Biochemist: How does an antibody grip a patch where charged side chains, which like to stay in water, lie among proline, alanine and leucine? That is the problem at this site on a bacterial RapZ C-terminal domain-containing protein.

The target sequence is: MNKLVVDIYSFGFQMSGVPEDLSGNQGGFVFDCRFLPNPGRDPAYADLTGKDPEVIAFLSAKPQVEKLLTHSKAIVDEAIDNYLERGFSHLMVCYGCTGGQHRSVYCAEQLYQYLQSRPVEARLRHVELE

The starting antibody Fv is: VH: QVQLVQSGAEVKKPGSSVKVSCKASGGSFSKYAYHWVRQAPGQGLEWMGGILPIKGTTDYNQRFKGRVTITADESTSTAYMELSSLRSEDTAVYYCARDMGWKRPTGIFEYWGQGTLVTVSS VL: DIVMTQTPLSLSVTPGQPASISCRSSQSLLGSLGVTALHWYLQKPGQSPQLLIYFVSNRASGVPDRFSGSGSGTDFTLKISRVEAEDVGVYYCMQSLQIPYTFGQGTKLEIK

Folding the sequences together gives this model.
């Protein structure tokens, strides 16, 4: 019985660009986070990432970020429900921002945490982090 | 899923040493700091020290420096705390905890192990 | 070392009523990145501590919104808007501005 794998990426549009879906399905979602408040403009956050508590605190307080996450989760859930019914094995979900360090990383982490409650194997990769 | 699984309870004699392990899951072991916090029976929490494996740096509470050694093994994703010259006052539950910070300690303990009871008695 | 002082040390609350716990530090906890390094943990009976709130007011993942934190400088407050049976345990404030990291003495919350 095939388990649905959900590959979650964060990336930078000006860095590595949109990841390729090497599973062969060639589908999924790309959410553009560049319209969200950018903590990277603040020198205090420039060397931090969306995994750092200071950046998490900044982004989690923004209504625009919460709205993006609410809607992207709902969209992803529709695809998951469909893929589980049809027996598809892979779904790719990407969040991108300019540098791939703050907004996209935070959002990808939040989707990853959310999907722990779903009957899928969620995998997370932050393309611009080491 | 992040989990911290600690080694089992130990009974030790005064003057001996104990080494407690903390195996971490969830990936990126070396990128997070791991801390040790103890709790004597009926008492509060006391930070002992921590390690950040990617930098190989340790920090110790001065109260324990000289008796506590904190190490990490990246190949097994396991942090260790060794406390030497044990006394009855060292009877406590010893917790490991993973720092929330990425490649730097923040002192925010987001995930905790189940605790390891160490009993020191003659 | 930074001394963390909690009041009260014990609290007995009727279910559905609010609770408030105070924490005071011996010096300012404002850090160089503009955040205040004050955190709250809950230790339920027989369990490990769990993170409730970090940086004064940010709820950790999975923490209900009836928990809130406030304060600045040296004076901080944890509030529970409506206490539930599952909130029983010992609450600790903790500073991570400098090593050694230090905890308050704990506040035991019980249900009347």
């Amino acid at each position: 019985m095939n388990k649905l794998v959900v590959d979650i990426y964060s990336f930078g549009f000006q860095m590595s660009g949109v990841p390729e879906d090497l599973s062969g399905n060639q589908g999924g979602f790309v959410f553009d986070c560049r319209f969200l408040p950018n903590p990277g403009r603040d020198p205090a956050y420039a060397d931090l990432t969306g995994k750092d508590p200071e950046v998490i605190a900044f982004l989690s307080a923004k209504p625009q970020v919460e709205k993006l996450l609410t809607h992207s989760k709902a969209i992803v859930d529709e695809a998951i429900d469909n893929y589980l019914e049809r027996g598809f094995s892979h779904l790719m979900v990407c969040y991108g921002c300019t540098g791939g360090q703050h907004r996209s990383v935070y959002c990808a982490e939040q989707l990853y945490q959310y999907l722990q409650s779903r009957p899928v194997e969620a995998r997370l990769r932050h393309v611009e982090l080491e | 899923q992040v989990q911290l699984v600690q080694s089992g309870a130990e009974v030790k004699k005064p003057g001996s040493s104990v080494k407690v392990s903390c195996k971490a899951s969830g990936g990126s072991f070396s990128k997070y700091a791991y801390h040790w916090v103890r709790q004597a029976p009926g008492q509060g929490l006391e930070w002992m020290g921590g390690i950040l494996p990617i930098k190989g740096t340790t920090d110790y509470n001065q109260r324990f420096k000289g008796r506590v050694t904190i190490t990490a093994d990246e190949s097994t994703s396991t942090a260790y705390m060794e406390l030497s010259s044990l006394r009855s006052e060292d009877t406590a539950v010893y917790y490991c905890a993973r720092d929330m910070g990425w490649k730097r300690p923040t002192g925010i303990f987001e995930y905790w192990g189940q605790g390891t009871l160490v009993t020191v008695s003659s | 070392d930074i001394v963390m002082t909690q009041t009260p040390l014990s609290l007995s609350v009727t279910p559905g009523q609010p609770a408030s716990i105070s924490c005071r530090s011996s010096q300012s906890l404002l850090g160089s990145l503009g955040v205040t390094a004050l955190h709250w943990y809950l230790q339920k009976p027989g369990q490990s501590p769990q993170l409730l709130i970090y940086f004064v007011s940010n709820r950790a993942s999975g923490v209900p919104d009836r928990f809130s934190g406030s304060g600045s400088g040296t004076d901080f407050t944890l509030k529970i808007s409506r206490v539930e049976a599952e909130d029983v345990g010992v609450y600790y404030c903790m500073q991570s501005l400098q090593i050694p990291y230090t905890f308050g003495q704990g506040t035991k919350l019980e249900i009347k």

Structural biologist: The structures and binding effects here may be plausible, but all are computed, not measured. Numbering runs sequentially along each chain, without an antibody scheme. Initially, heavy-chain CDR3 and light-chain Tyr54 and Phe55 gather around target Pro53, which is flanked by the acidic Asp52 and Glu54.

Biochemist: What happens with heavy-chain arginine 104 to tyrosine plus threonine 106 to glycine, both in CDR3?

Structural biologist: That mutant ranks far worse than the start. Arg104 forms salt bridges with target Asp52 and Glu54, while Thr106 rests against target Pro53. The mutant has no reliable pose, and the loss cannot be assigned to either mutation alone.

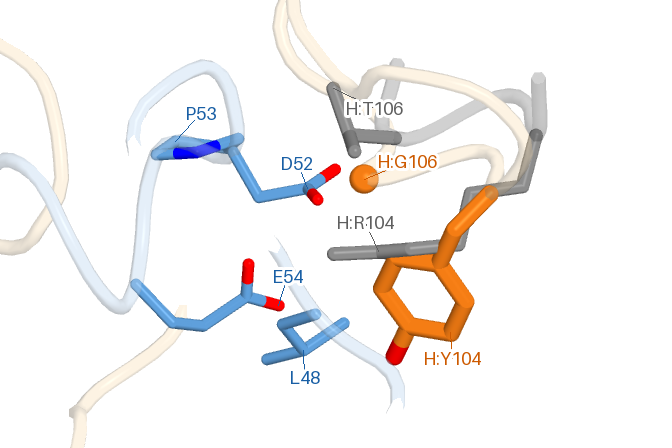
Heavy-chain arginine 104 to tyrosine and threonine 106 to glycine, with old side chains gray, new ones orange, and target Asp52, Pro53 and Glu54 blue. In every panel, a dashed line is a polar contact in that particular model; the text goes by what most predictions agree on, which may be fewer bonds.

Biochemist: And heavy-chain arginine 104 to asparagine, alone?

Structural biologist: It is predicted to bind worse than the start. Its placement is uncertain, but a short, neutral amide probably substitutes poorly for a long cation beside two carboxylates.

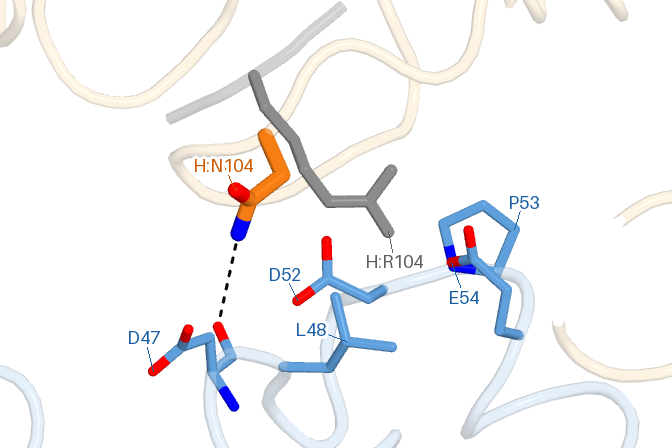
Heavy-chain arginine 104 to asparagine, near target Asp52 and Glu54.

Biochemist: What about heavy-chain glycine 101 to methionine with isoleucine 108 to tyrosine?

Structural biologist: The calculation strongly disfavors the pair, so the start remains the running best. In CDR3, Gly101 grazes target Pro53 and Ile108 sits against it. Both replacements add bulk and might crowd the proline, though there is no dependable pose to confirm it.

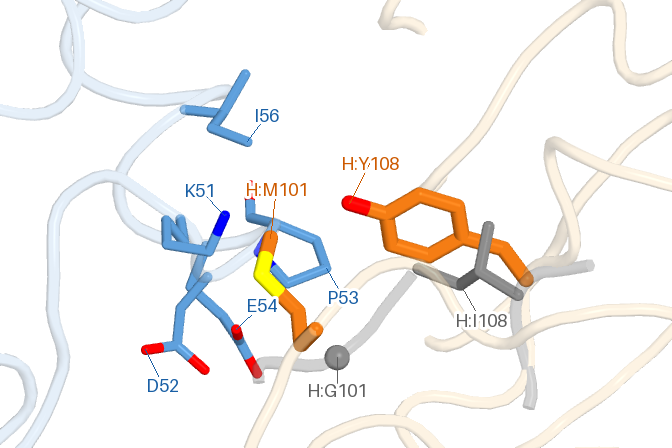
Heavy-chain glycine 101 to methionine and isoleucine 108 to tyrosine, overlaid on the earlier pose around target Pro53.

Biochemist: How about heavy-chain tryptophan 102 to serine with light-chain serine 32 to arginine?

Structural biologist: This ranks better, and both mutations enter the running best. Trp102 leans on target Lys51, whereas Ser102 makes a backbone hydrogen bond to target Asp52. In light-chain CDR1, Ser32 has no steady contact and Arg32 just brushes target Ala44. Heavy-chain Tyr32 loses its hydrogen bond to target Lys51, and light-chain Val35 its contact with target Glu54. The new bond or the added positive charge may outweigh those losses, but their effects are not separated.

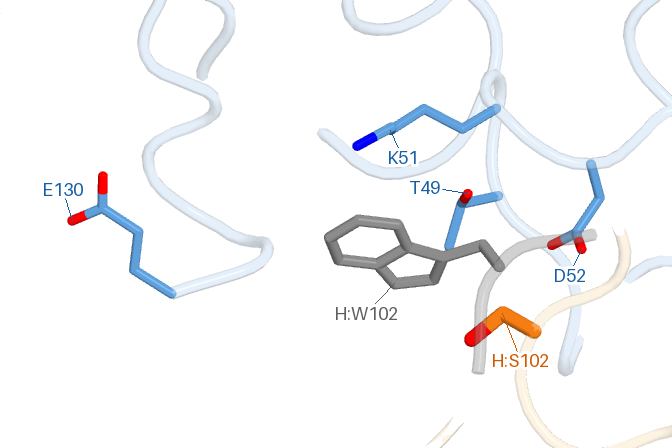
Heavy-chain tryptophan 102 to serine, near target Lys51 and Asp52.

Biochemist: What does light-chain leucine 33 to asparagine do?

Structural biologist: It is disfavored against the new running best. Leu33, in CDR1, lies against target Ala44, Tyr45 and Glu54, while asparagine only skims the latter two. A nonpolar side chain seems to cover this surface better.

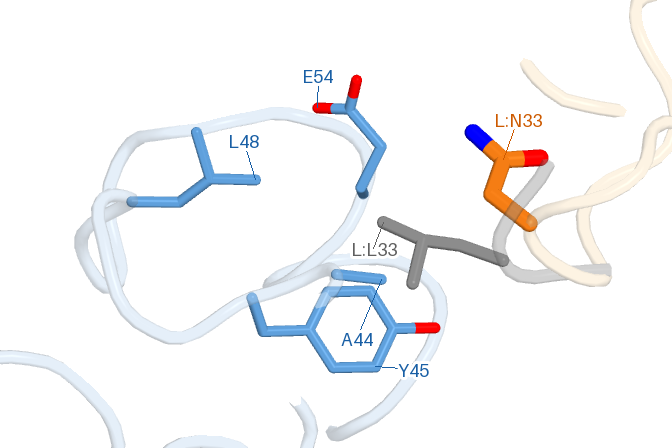
Light-chain leucine 33 to asparagine, beside target Ala44, Tyr45 and Glu54.

Biochemist: And heavy-chain lysine 103 to serine?

Structural biologist: The calculation favors it, and it is carried forward. Neither residue at this CDR3 position makes steady contact with the target, so the contacts do not explain the gain.

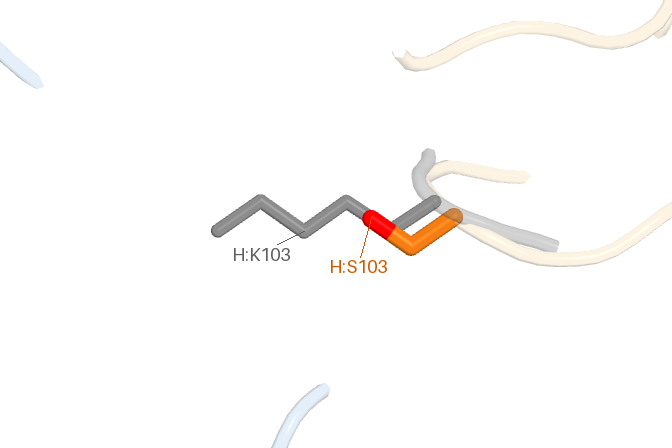
Heavy-chain lysine 103 to serine, with no target residue close enough to draw.

Biochemist: What comes of heavy-chain isoleucine 108 to lysine?

Structural biologist: Predicted binding is far worse. Isoleucine meets the nonpolar ring of target Pro53, and the lysine mutant cannot be placed reliably. Burying a charge against that ring is probably costly, even with acids nearby.

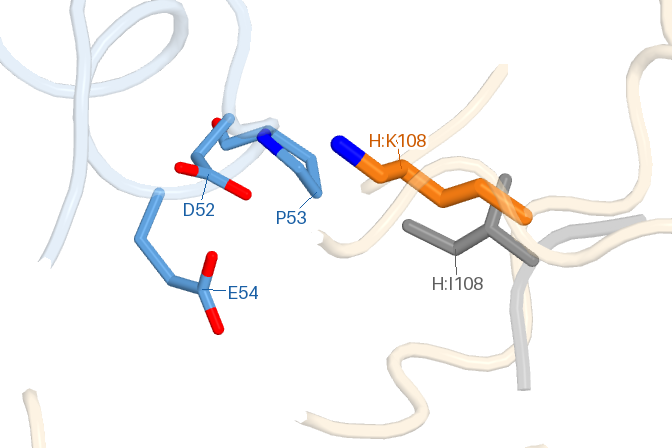
Heavy-chain isoleucine 108 to lysine, overlaid on the earlier pose beside target Asp52, Pro53 and Glu54.

Biochemist: How does heavy-chain arginine 104 to asparagine fare in this background?

Structural biologist: It ranks far worse than the running best. Arg104 here lies along target Leu48 as well as pairing with Asp52 and Glu54. Asparagine keeps only a faint touch on Leu48, and a new contact between light-chain Phe55 and target Ala57 evidently does not compensate.

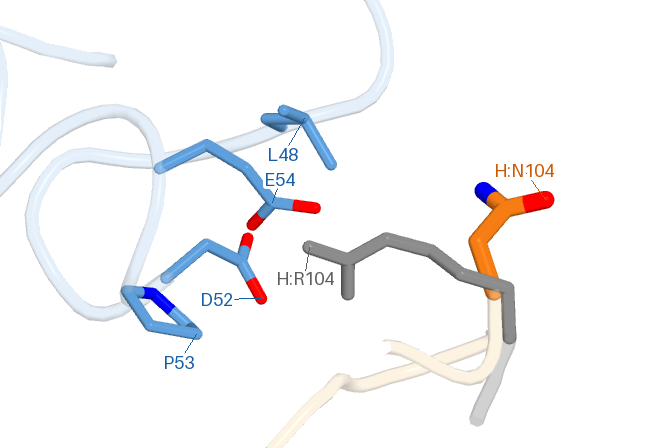
Heavy-chain arginine 104 to asparagine, with target Leu48, Asp52 and Glu54.

Biochemist: What about light-chain phenylalanine 55 to glycine, in CDR2?

Structural biologist: That is strongly disfavored. The phenyl ring covers target Pro53 and Glu54, while glycine hardly reaches Pro53. The pose shifts: heavy-chain Met100 and Thr106 leave the proline, and heavy-chain Ser102 loses its bond to target Asp52. The heavy chain picks up contacts with target Lys51, Leu129 and Glu130 instead, suggesting that the ring helps hold the whole antibody in register.

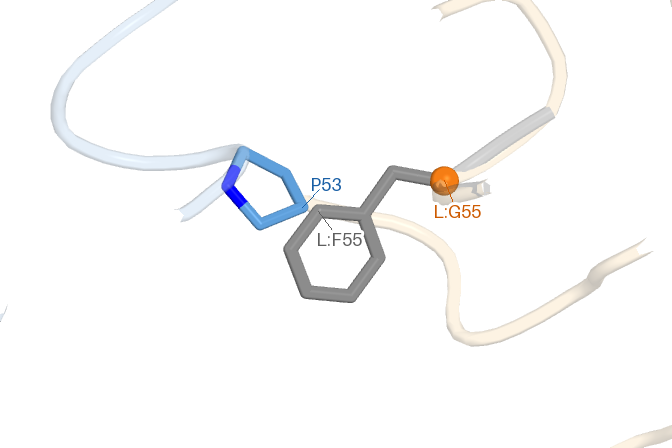
Light-chain phenylalanine 55 to glycine at target Pro53, with the old binder overlaid on the new pose.

Biochemist: And its framework neighbor, light-chain tyrosine 54 to valine?

Structural biologist: This mutant is predicted to bind far worse. Tyrosine presses on target Pro53, but valine seems too short to do more than graze it. Heavy-chain Ser102 again loses its bond to target Asp52, although light-chain Leu33 gains a backbone hydrogen bond to target Tyr45 and light-chain Phe55 reaches target Ala57.

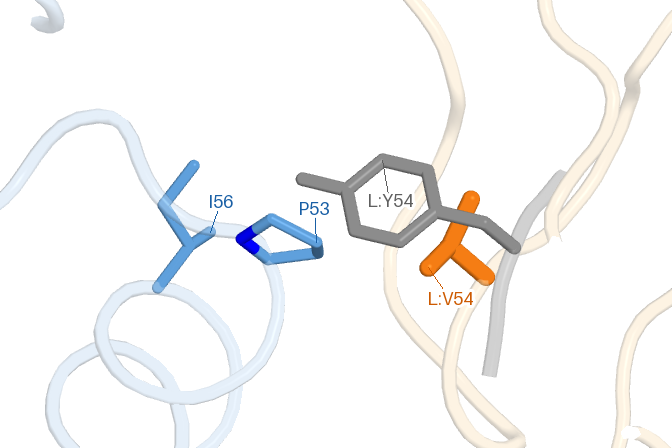
Light-chain tyrosine 54 to valine, near target Pro53 and Ile56.

Biochemist: Suppose heavy-chain arginine 104 to glutamine comes with light-chain phenylalanine 55 to arginine?

Structural biologist: Together they rank far worse, with no trustworthy pose. The cation serving target Asp52 and Glu54 goes, as does the ring over target Pro53, and either loss could be responsible.

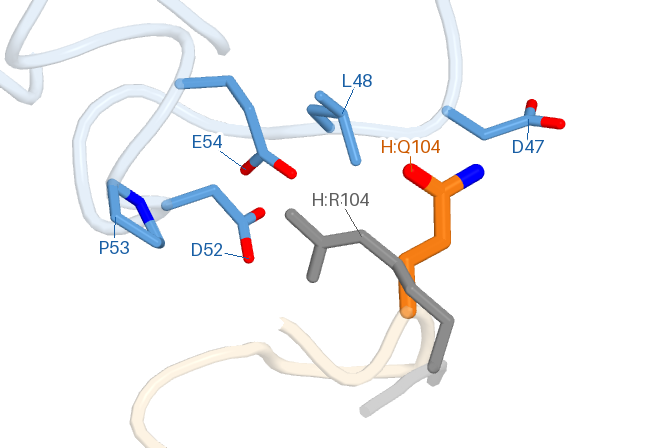
Heavy-chain arginine 104 to glutamine, overlaid on the earlier pose near target Leu48, Asp52 and Glu54.

Biochemist: What about heavy-chain arginine 104 to lysine?

Structural biologist: The ranking is essentially unchanged, and arginine stays. Lysine keeps the contact with target Leu48 but not the salt bridges. Those particular pairings may therefore matter less than having a long, positive side chain in an acidic neighborhood.

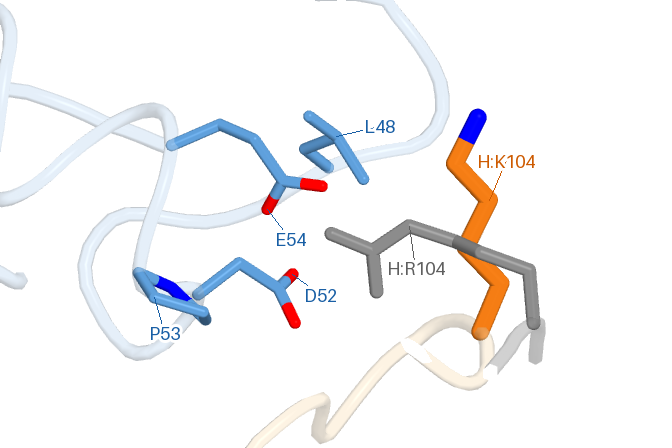
Heavy-chain arginine 104 to lysine, beside target Leu48, Asp52 and Glu54.

Biochemist: And heavy-chain arginine 104 to phenylalanine?

Structural biologist: The calculation disfavors it heavily and finds no convincing pose. Phenylalanine could in principle meet target Leu48, but offers no charge for the acids, so bulk alone appears insufficient.

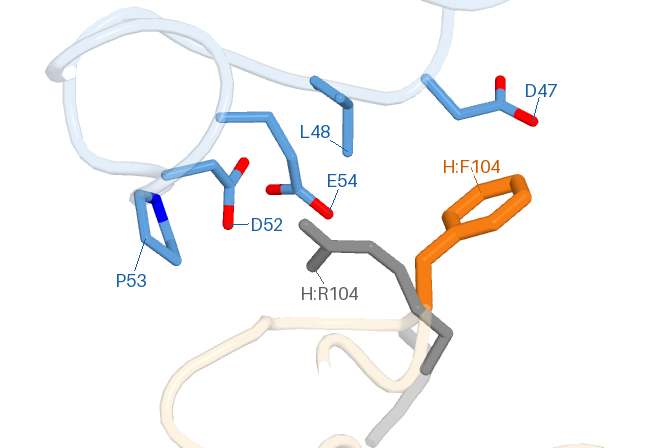
Heavy-chain arginine 104 to phenylalanine, near target Asp47, Leu48, Asp52 and Glu54.

Biochemist: What happens with light-chain asparagine 58 to leucine?

Structural biologist: It is predicted to bind better and joins the running best. This CDR2 position trades a hydrogen bond to target Ser60 for packing against target Ala57. A surface hydrogen bond competes with water, so covering alanine's methyl group may be worth more.

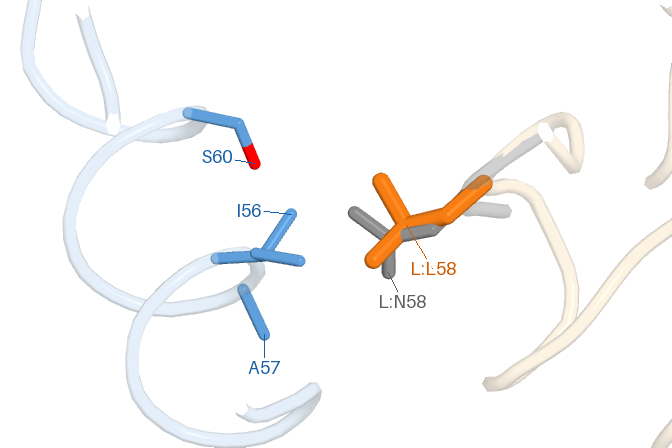
Light-chain asparagine 58 to leucine, beside target Ala57 and Ser60.

Biochemist: How about heavy-chain serine 102 to asparagine with light-chain phenylalanine 55 to asparagine?

Structural biologist: That combination ranks far worse. Ser102 now hydrogen-bonds to target Asp52 through both backbone and side chain, and Phe55 covers target Pro53 and Glu54. The mutant's geometry is unresolved. Losing the ring might suffice, given the glycine result, so the effect of Asn102 is unknown.

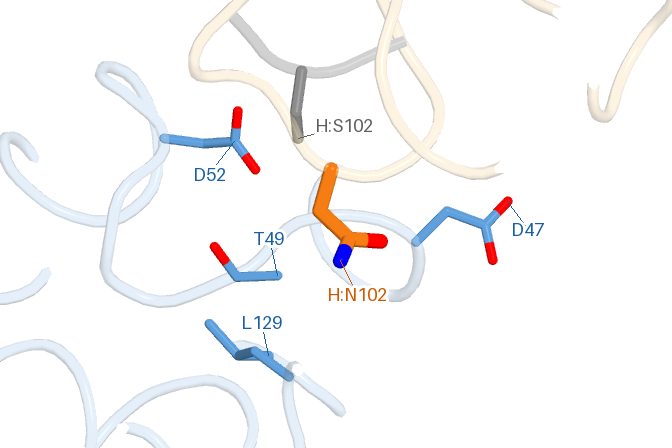
Heavy-chain serine 102 to asparagine, near target Thr49 and Asp52.

Biochemist: And heavy-chain serine 28 to threonine?

Structural biologist: It ranks about level, so serine stays. Neither residue at this CDR1 position holds a steady target contact. Heavy-chain Arg104 loses its packing against target Leu48, without evident cost.

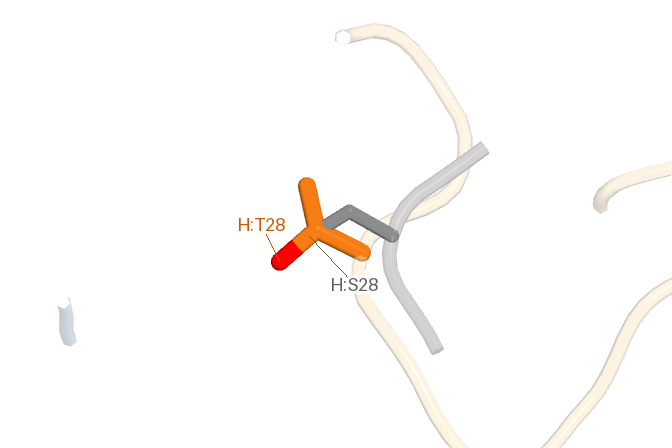
Heavy-chain serine 28 to threonine, with no target residue near enough to show.

Biochemist: Which design comes out best overall?

Structural biologist: The one combining heavy-chain Ser102 and Ser103 with light-chain Arg32 and Leu58. It ranks far better than the start, and its interface is predicted with confidence.

Its sequence is: VH: QVQLVQSGAEVKKPGSSVKVSCKASGGSFSKYAYHWVRQAPGQGLEWMGGILPIKGTTDYNQRFKGRVTITADESTSTAYMELSSLRSEDTAVYYCARDMGSSRPTGIFEYWGQGTLVTVSS VL: DIVMTQTPLSLSVTPGQPASISCRSSQSLLGRLGVTALHWYLQKPGQSPQLLIYFVSLRASGVPDRFSGSGSGTDFTLKISRVEAEDVGVYYCMQSLQIPYTFGQGTKLEIK

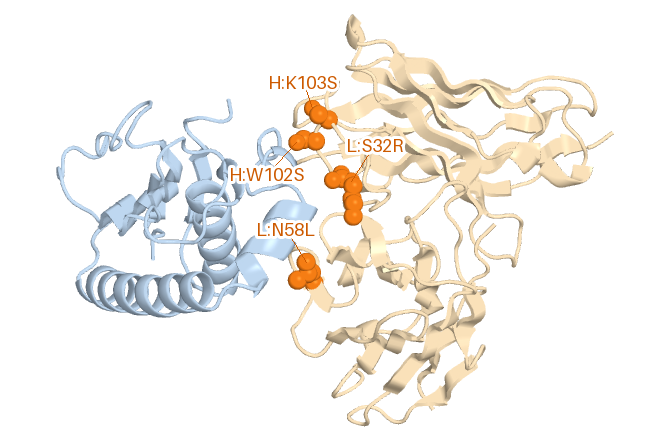
The whole final complex, with the target pale blue, the binder pale orange, and side chains that differ from the start as orange spheres.

Biochemist: So what does this target want from a binder?

Structural biologist: The predictions favor a snug, uncharged enclosure for target Pro53, built from heavy-chain Met100, Thr106 and Ile108 and the aromatic light-chain Tyr54 and Phe55. Leucines suit the flanks, with light-chain Leu33 against target Tyr45 and Glu54, and light-chain Leu58 against target Ala57.

For the acids, they favor hydrogen-bond donors and positive charge. Heavy-chain Ser102 bonds to target Asp52, and light-chain Arg32 ends up in a salt bridge with target Glu54, though their benefit is seen only jointly. Heavy-chain position 104 calls for arginine or lysine, and its partners can vary: in the final model, arginine pairs with target Asp47, bonds to the Ala44 backbone and rests on Leu48.

The predictions argue against a neutral residue at that position, against shrinking either light-chain aromatic, and against putting asparagine at light-chain 33 or lysine at heavy-chain 108.